Target, a BrnT family toxin: MARARFEWDSKKDEGNPEKHGVSFARAQFAFADPHRVIAEDIQHSSDERRHYCFGWVDGGILTVRFTFRNDVIRIFGAGYWRKGRRIYERENKIHRRASRRPQGYS

Starting nanobody: EVQLLESGGGEVQPGGSLRLSCAASGFTVSDSAMSWYRQAPGKQREWVSTITKSGGTAYAESVKGRFTISRDNAKNTLYLQMSSLRAEDTAVYYCAKFHLGYVGGRLRGFDYWGQGTLVTVKP

Structure prediction before any mutation:
Amino acid sequence: MARARFEWDSKKDEGNPEKHGVSFARAQFAFADPHRVIAEDIQHSSDERRHYCFGWVDGGILTVRFTFRNDVIRIFGAGYWRKGRRIYERENKIHRRASRRPQGYS
Amino acid sequence: EVQLLESGGGEVQPGGSLRLSCAASGFTVSDSAMSWYRQAPGKQREWVSTITKSGGTAYAESVKGRFTISRDNAKNTLYLQMSSLRAEDTAVYYCAKFHLGYVGGRLRGFDYWGQGTLVTVKP
Repeated sequence: MARARFEWDSKKDEGNPEKHGVSFARAQFAFADPHRVIAEDIQHSSDERRHYCFGWVDGGILTVRFTFRNDVIRIFGAGYWRKGRRIYERENKIHRRASRRPQGYS
Repeated sequence: EVQLLESGGGEVQPGGSLRLSCAASGFTVSDSAMSWYRQAPGKQREWVSTITKSGGTAYAESVKGRFTISRDNAKNTLYLQMSSLRAEDTAVYYCAKFHLGYVGGRLRGFDYWGQGTLVTVKP
């Protein structure tokens, strides 16, 4: 059973590199950053919960906008935005990451 | 149950090569993004490389051009081919699978890790 599958609308992906300098295919790598920050977009989570992943990709801190349903990560936006960079830097200065904790520890 | 078992570590001279393997069970390697991480003595675990479901790859700057991530779907195995090894590559290498899940109603990221395999590059 697949656990973390990625998908996106190919038409939105085709336009994203020209607009924001990154493809959704590249945006997946933000989730591999062990210091990544995942946060909910409460303002825009009406019918479906929307989230951000802030993570290091290609020399910068990328903001990835996604939804998560049935073990699928659906990317619908990505860009190197200053607000996302600030959130990533703040969270990494204040909180130690738990991502290196052994499996089965809380 | 997800299990990851790394192998292929050992001692090597500078400039040498090794191939690390990660045998996976409980899921299909080609259905998710898979990563290699490493941890040198006294340092935090750092990301090395990722391969995505579609076959896209990315590498940490420190290993670009020297390491290659790949997989063999028939054997359900992830690989890291390491070349031009340097002393600073000495570390325990881990393969990992990223997972999202809800904890207390909040979405959190988790990594499944193997036990690690030690790579020692002699000074």

The site spans the target's N-terminal stretch, including R3 to F6, a helix bearing Q28, F29, F31 and A32, loop residues P34, R36 and R49, and a largely hydrophobic sheet surface around F66 and F68. All structures and outcomes here come from computation, not from experiment.

Substitutions are always in the nanobody. Each mutant is built on and compared with the baseline, the best design so far, which at first is the starting sequence.

Problem 1. How do G26A and S35D, both in CDR1, affect binding?

Solution. The mutant is predicted to bind worse, so the baseline stays. G26 only grazes target M1, and S35 target A32. The mutant cannot be placed reliably on the target, so there are no new contacts to explain the loss or assign it to either substitution.

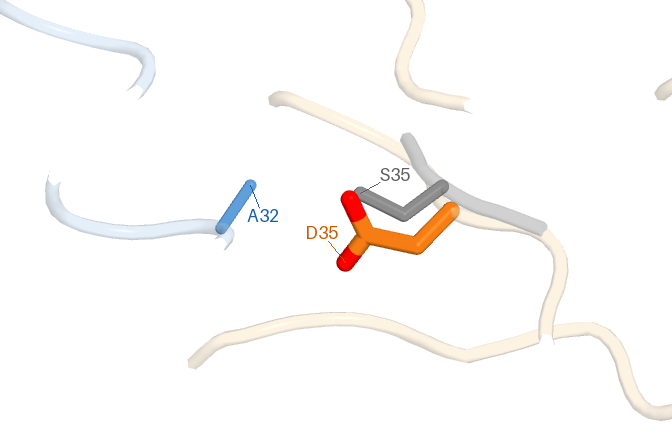
S35D beside target A32, with the old side chain gray, the new one orange and target residues blue. The close-ups each come from a single predicted structure, whose polar contacts are dashed; some don't hold up in repeat predictions, and the text doesn't count them.

Problem 2. What follows from A33L in CDR1 with G56D in CDR2?

Solution. Predicted binding is far better, and this becomes the baseline. A33 scarcely reaches target A4 and F6, whereas L33 packs against target F6, Q28, F31 and A32. D56 rests on target F29, which glycine only brushed. Leucine plausibly fills a hydrophobic space, but the pose also shifts, and neither substitution can take sole credit.

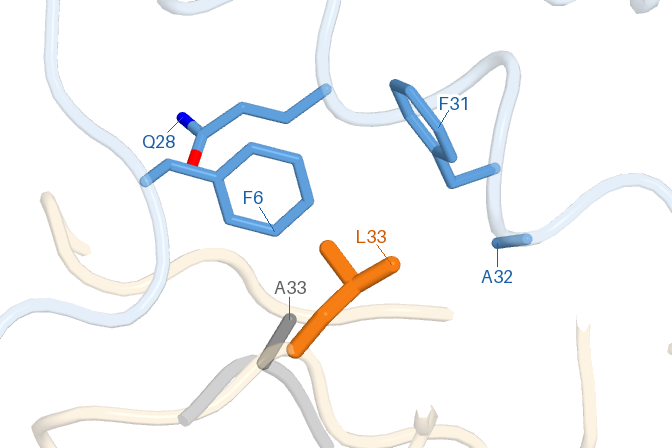
A33L among target F6, Q28, F31 and A32.

Problem 3. How does T28S in CDR1 fare alongside F98Y in CDR3?

Solution. This pair is predicted to bind worse and is dropped. Nanobody position 28 makes no lasting contact in either form. Y98 keeps phenylalanine's contacts with target F31 and R36 and adds target A4, so the contacts do not explain the decline.

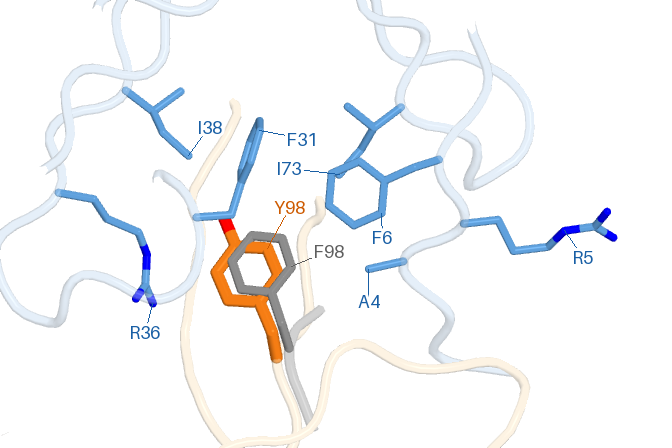
F98Y with nearby target residues, including A4, F31 and R36.

Problem 4. What happens with S35G in CDR1 and S54G in CDR2?

Solution. The mutant is predicted to bind better, and both glycines join the baseline. S35 lightly touched target A32, while S54 and the two glycines have no steady target partner. Added backbone freedom may help neighbouring residues settle, though the contacts show no cause.

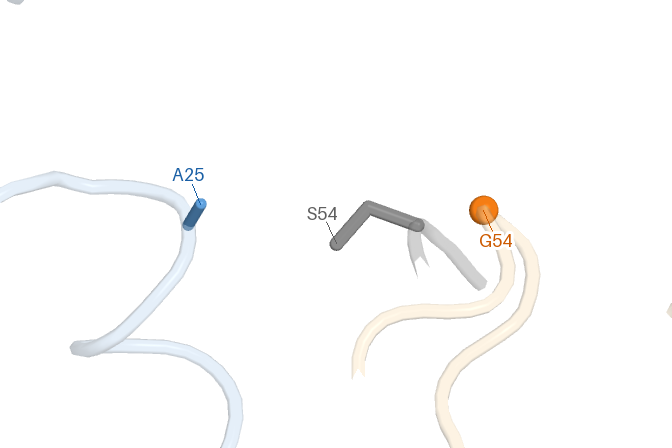
S54G shown with target A25.

Problem 5. What is the effect of combining L33G with F98Y?

Solution. Binding is predicted to be far worse, and the baseline stands. Glycine gives up all of L33's packing on target F6, F31 and A32. Y98 keeps target F31 and trades target R36 for A32, while nanobody L100 gains target F31. Losing leucine's hydrophobic bulk is a likely cause, but the tyrosine may contribute.

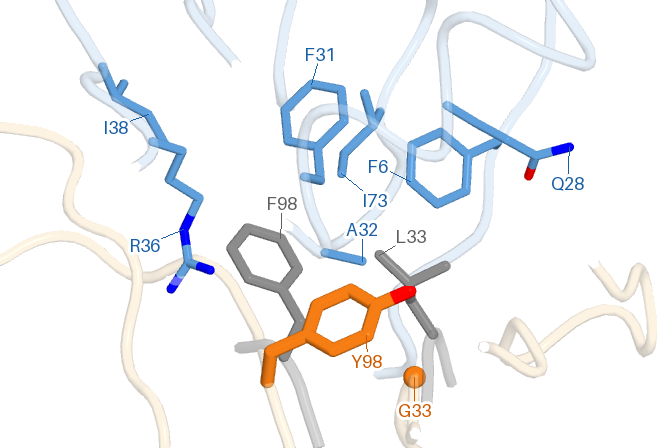
L33G and F98Y with target residues including F6, F31, A32 and R36.

Problem 6. How do T52Q in CDR2 and Y102F in CDR3 compare with the baseline?

Solution. Together they give worse predicted binding, so neither is kept. Q52 lies against target Q28 and F29 as threonine did, but nanobody D56 loses its hydrogen bond to target Q28. Residue 102 moves from target R49 to target F68. The longer glutamine may disturb its neighbour's bond, although the two substitutions cannot be separated here.

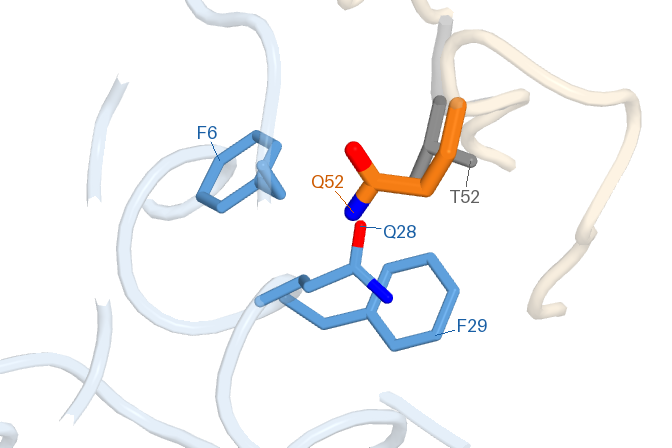
T52Q near target F6, Q28 and F29.

Problem 7. What do D31W in CDR1 and G109K in CDR3 do?

Solution. Predicted binding is about the same, and the baseline is retained. W31 packs against target R3 as aspartate did. Where G109 skimmed target R36 and I38, lysine lies on R36 and hydrogen bonds to the target backbone at P34 and R36. Nanobody H99 adds a backbone bond to target R36, and F98 exchanges target F31 for A32 and P34. More contacts need not mean a better design.

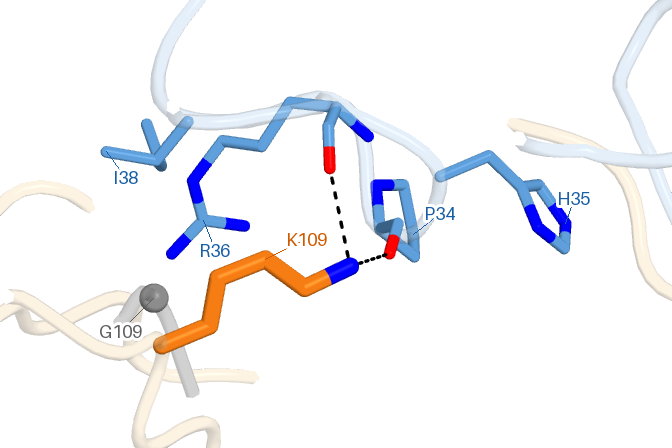
G109K beside target P34, H35, R36 and I38.

Problem 8. What does F98M do on its own?

Solution. It leaves predicted binding essentially unchanged and is not adopted. Methionine keeps target F31 and leaves target R36 for A4 and F6. Nanobody L100 gains target F31 and I38, and Y102 gains target F68, but D56 loses its bond to target Q28. A flexible hydrophobic chain seems able to stand in for the ring.

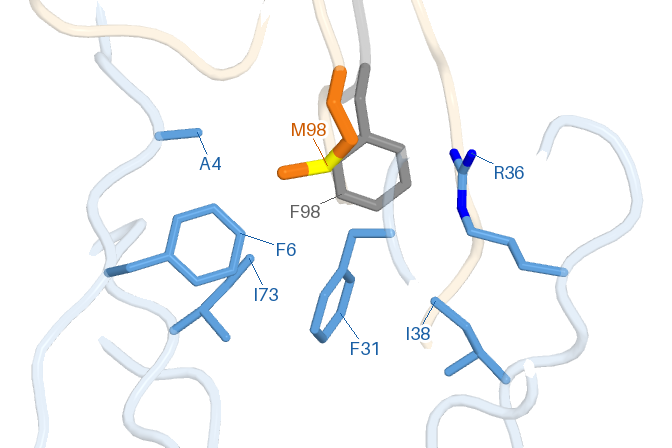
F98M among target residues including A4, F6, F31 and R36.

Problem 9. How does the nanobody respond to T50R in CDR2 plus F98L?

Solution. It is predicted to bind far worse, and the pair is discarded. In the baseline, T50 sits against target F29 and A32, and F98 against target F31 and R36. No dependable pose emerges for the mutant. A long, charged arginine could crowd the target helix, but that is an inference without new contacts to support it.

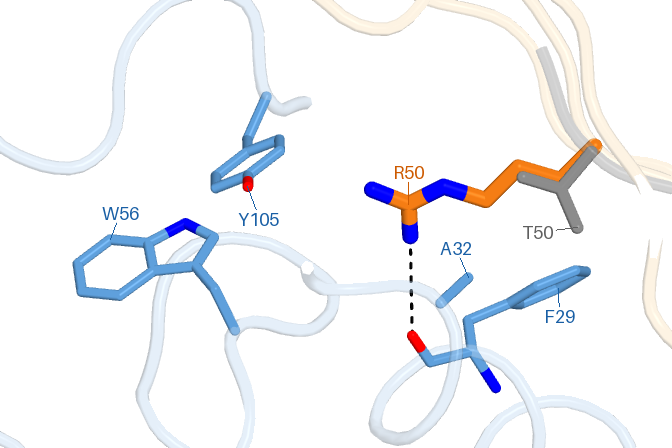
T50R with target residues including F29 and A32.

Problem 10. What about F98L alone?

Solution. This mutant is predicted to bind about as well as the baseline, which stays. Leucine holds target F31 and swaps target R36 for F6. Nanobody L100 picks up target I38, while D56 loses its bond to target Q28. Since leucine alone is tolerated, the preceding large loss points to T50R, by itself or in combination.

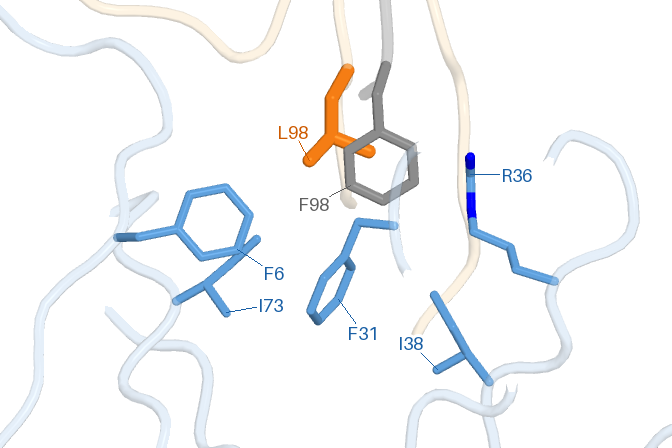
F98L with target F6, F31, R36, I38 and I73.

Problem 11. What does K53S in CDR2 change?

Solution. The mutant is predicted to bind better and becomes the baseline. Lysine made only glancing contact with target R3, A4 and R5. Serine hydrogen bonds to the backbone of target A4 and packs against target R5, and nanobody framework residue W113 now meets target P34. Removing a positive charge near two arginines probably helps, as may the backbone bond.

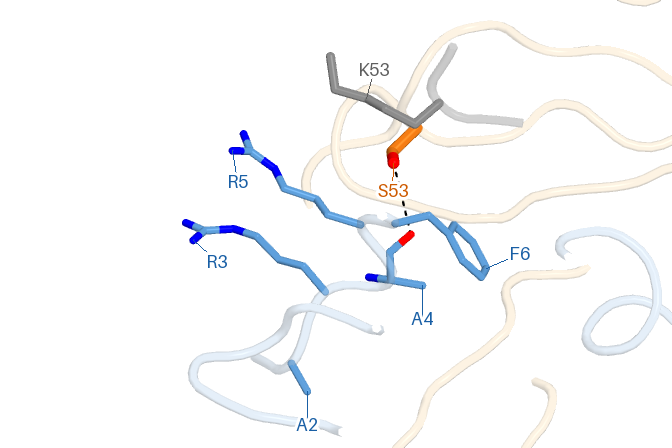
K53S alongside target A2 to F6.

Problem 12. At the same position, how does S53Q compare?

Solution. The prediction is much the same, so serine remains. Glutamine packs against target R5 and F6 and bonds to the target backbone at F6 instead of A4. This suggests that being neutral and able to hydrogen bond matters more here than being small.

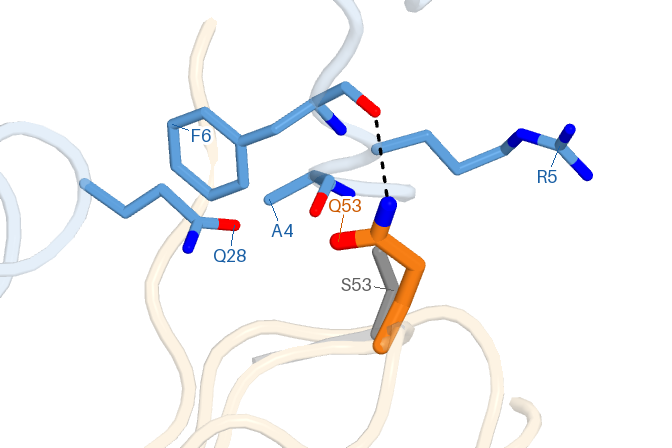
S53Q near target A4, R5, F6 and Q28.

Problem 13. What results from L33I together with L107Y in CDR3?

Solution. Worse binding is predicted, and both leucines stay. I33 preserves the contacts with target F6 and F31. L107 touched target H51, F66 and F68, but tyrosine keeps only F68, and nanobody L100 also loses target F66. Nanobody F98 gains target I38 and F110 a backbone bond to target R36. Poorer packing on the sheet may outweigh those gains, though the isoleucine could also play a part.

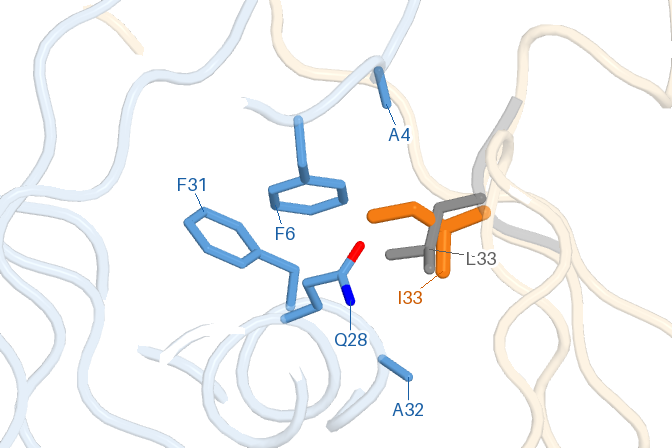
L33I among target A4, F6, Q28, F31 and A32.

Problem 14. How do D56N and the CDR3 substitution G104N fare?

Solution. They make no appreciable difference to predicted binding and are not carried forward. N56 hydrogen bonds to target Q28 just as aspartate does, so that bond apparently needs no charge. Nanobody position 104 has no persistent target contact before or after.

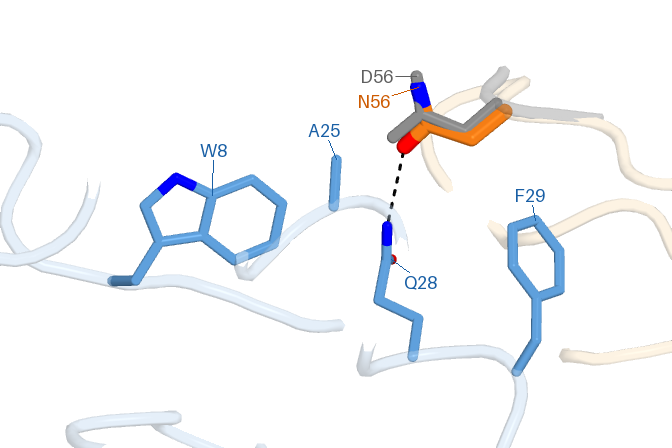
D56N near target W8, A25, Q28 and F29.

Problem 15. What is the effect of T52D alone?

Solution. The mutant is predicted to bind worse, so threonine is kept. Aspartate retains the packing on target Q28 and F29 and adds a hydrogen bond to Q28, while nanobody L33 gains target F29. However, S53 loses its bond to target A4, D56 its bond to target Q28, and W113 its contact with target P34. As with T52Q, a larger, more polar residue appears to unsettle the surrounding interactions.

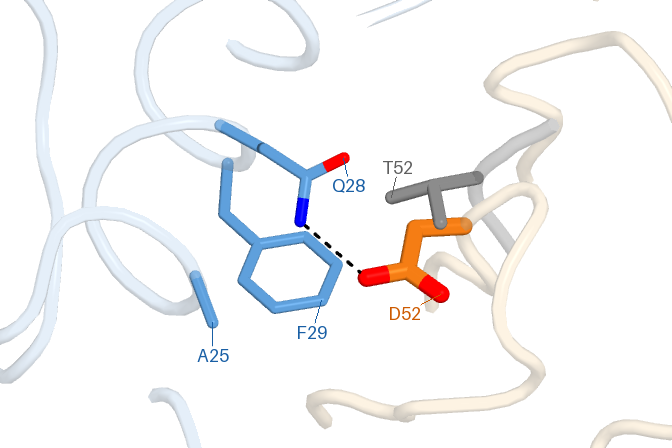
T52D beside target A25, Q28 and F29.

Problem 16. What happens with F98E?

Solution. Predicted binding stays about level, and the baseline holds. Phenylalanine contacted target A4, F31 and R36; glutamate keeps F31 and forms a salt bridge with target R5. Nanobody D31 gains a bond to the backbone of target R3, and S53 moves its bond from target A4 to R5. H99 gains a backbone bond to target R36 but leaves target A2. The new polar interactions may offset the lost packing.

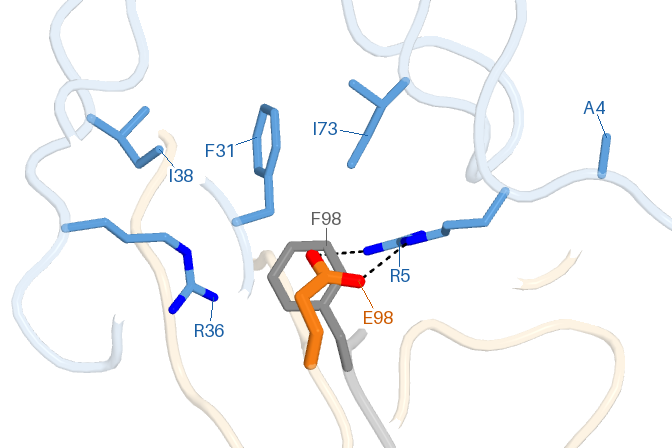
F98E with target residues including A4, R5, F31 and R36.

Problem 17. How does D31T affect the design?

Solution. It is predicted to bind about equally well, and aspartate stays. D31 packs against target R3, forms salt bridges with target R3 and R5, and shares a backbone hydrogen bond with target A4. Threonine keeps only the packing. The contacts do not explain this tolerance, although salt bridges exposed to water often contribute little.

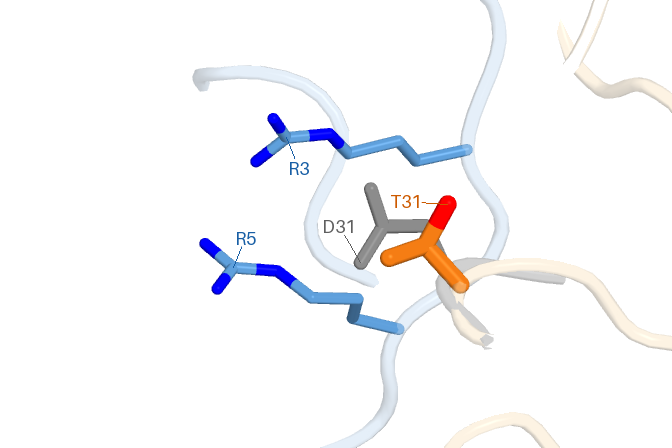
D31T beside target R3 and R5.

Problem 18. What does T57M in CDR2 do?

Solution. Predicted binding hardly moves, and the baseline is unchanged. Threonine and methionine both merely brush target R26 and F29, so the longer chain seems to find nothing more to grip.

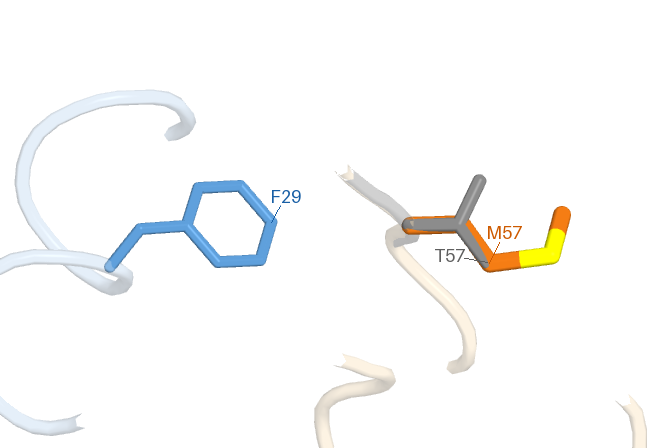
T57M near target F29.

The best design overall is the mutant from Problem 11. It carries A33L, S35G, K53S, S54G and G56D, has a confidently modelled interface, and is predicted to bind far better than the start.

Its sequence: EVQLLESGGGEVQPGGSLRLSCAASGFTVSDSLMGWYRQAPGKQREWVSTITSGGDTAYAESVKGRFTISRDNAKNTLYLQMSSLRAEDTAVYYCAKFHLGYVGGRLRGFDYWGQGTLVTVKP

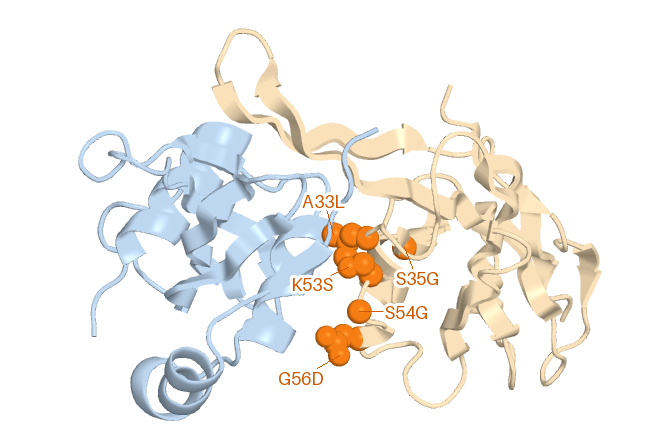
The final complex, with the target pale blue, the nanobody pale orange and side chains that differ from the start as orange spheres.

The predictions favor a binder that covers two hydrophobic areas. Nanobody L33 and F98 meet the area around target F6 and F31, while L100 and L107 cover the sheet at target F66 and F68. Leucine is the favored choice at 33 and 107, though the evidence comes from paired substitutions. Position 98 is permissive, accepting methionine, leucine or glutamate, all of which keep contact with target F31.

Against the target helix, the predictions favor compact threonines at nanobody positions 50 and 52, with aspartate or asparagine at 56 to bond to target Q28. Near the target's N-terminal arginines they favor a neutral hydrogen bonding residue at 53, and the glycines at 35 and 54 are favored as a pair. Nanobody Y37, G105 and D111 add polar links to target A32, R49 and R36 respectively, but their importance is untested. Positions 31, 57, 104 and 109 tolerate the substitutions tried.

The predictions argue against lysine at 53 and aspartate at 52. With less certainty, because each comes with a second substitution, they also argue against glycine at 33, aspartate at 35, arginine at 50, glutamine at 52 and tyrosine at 98 or 107.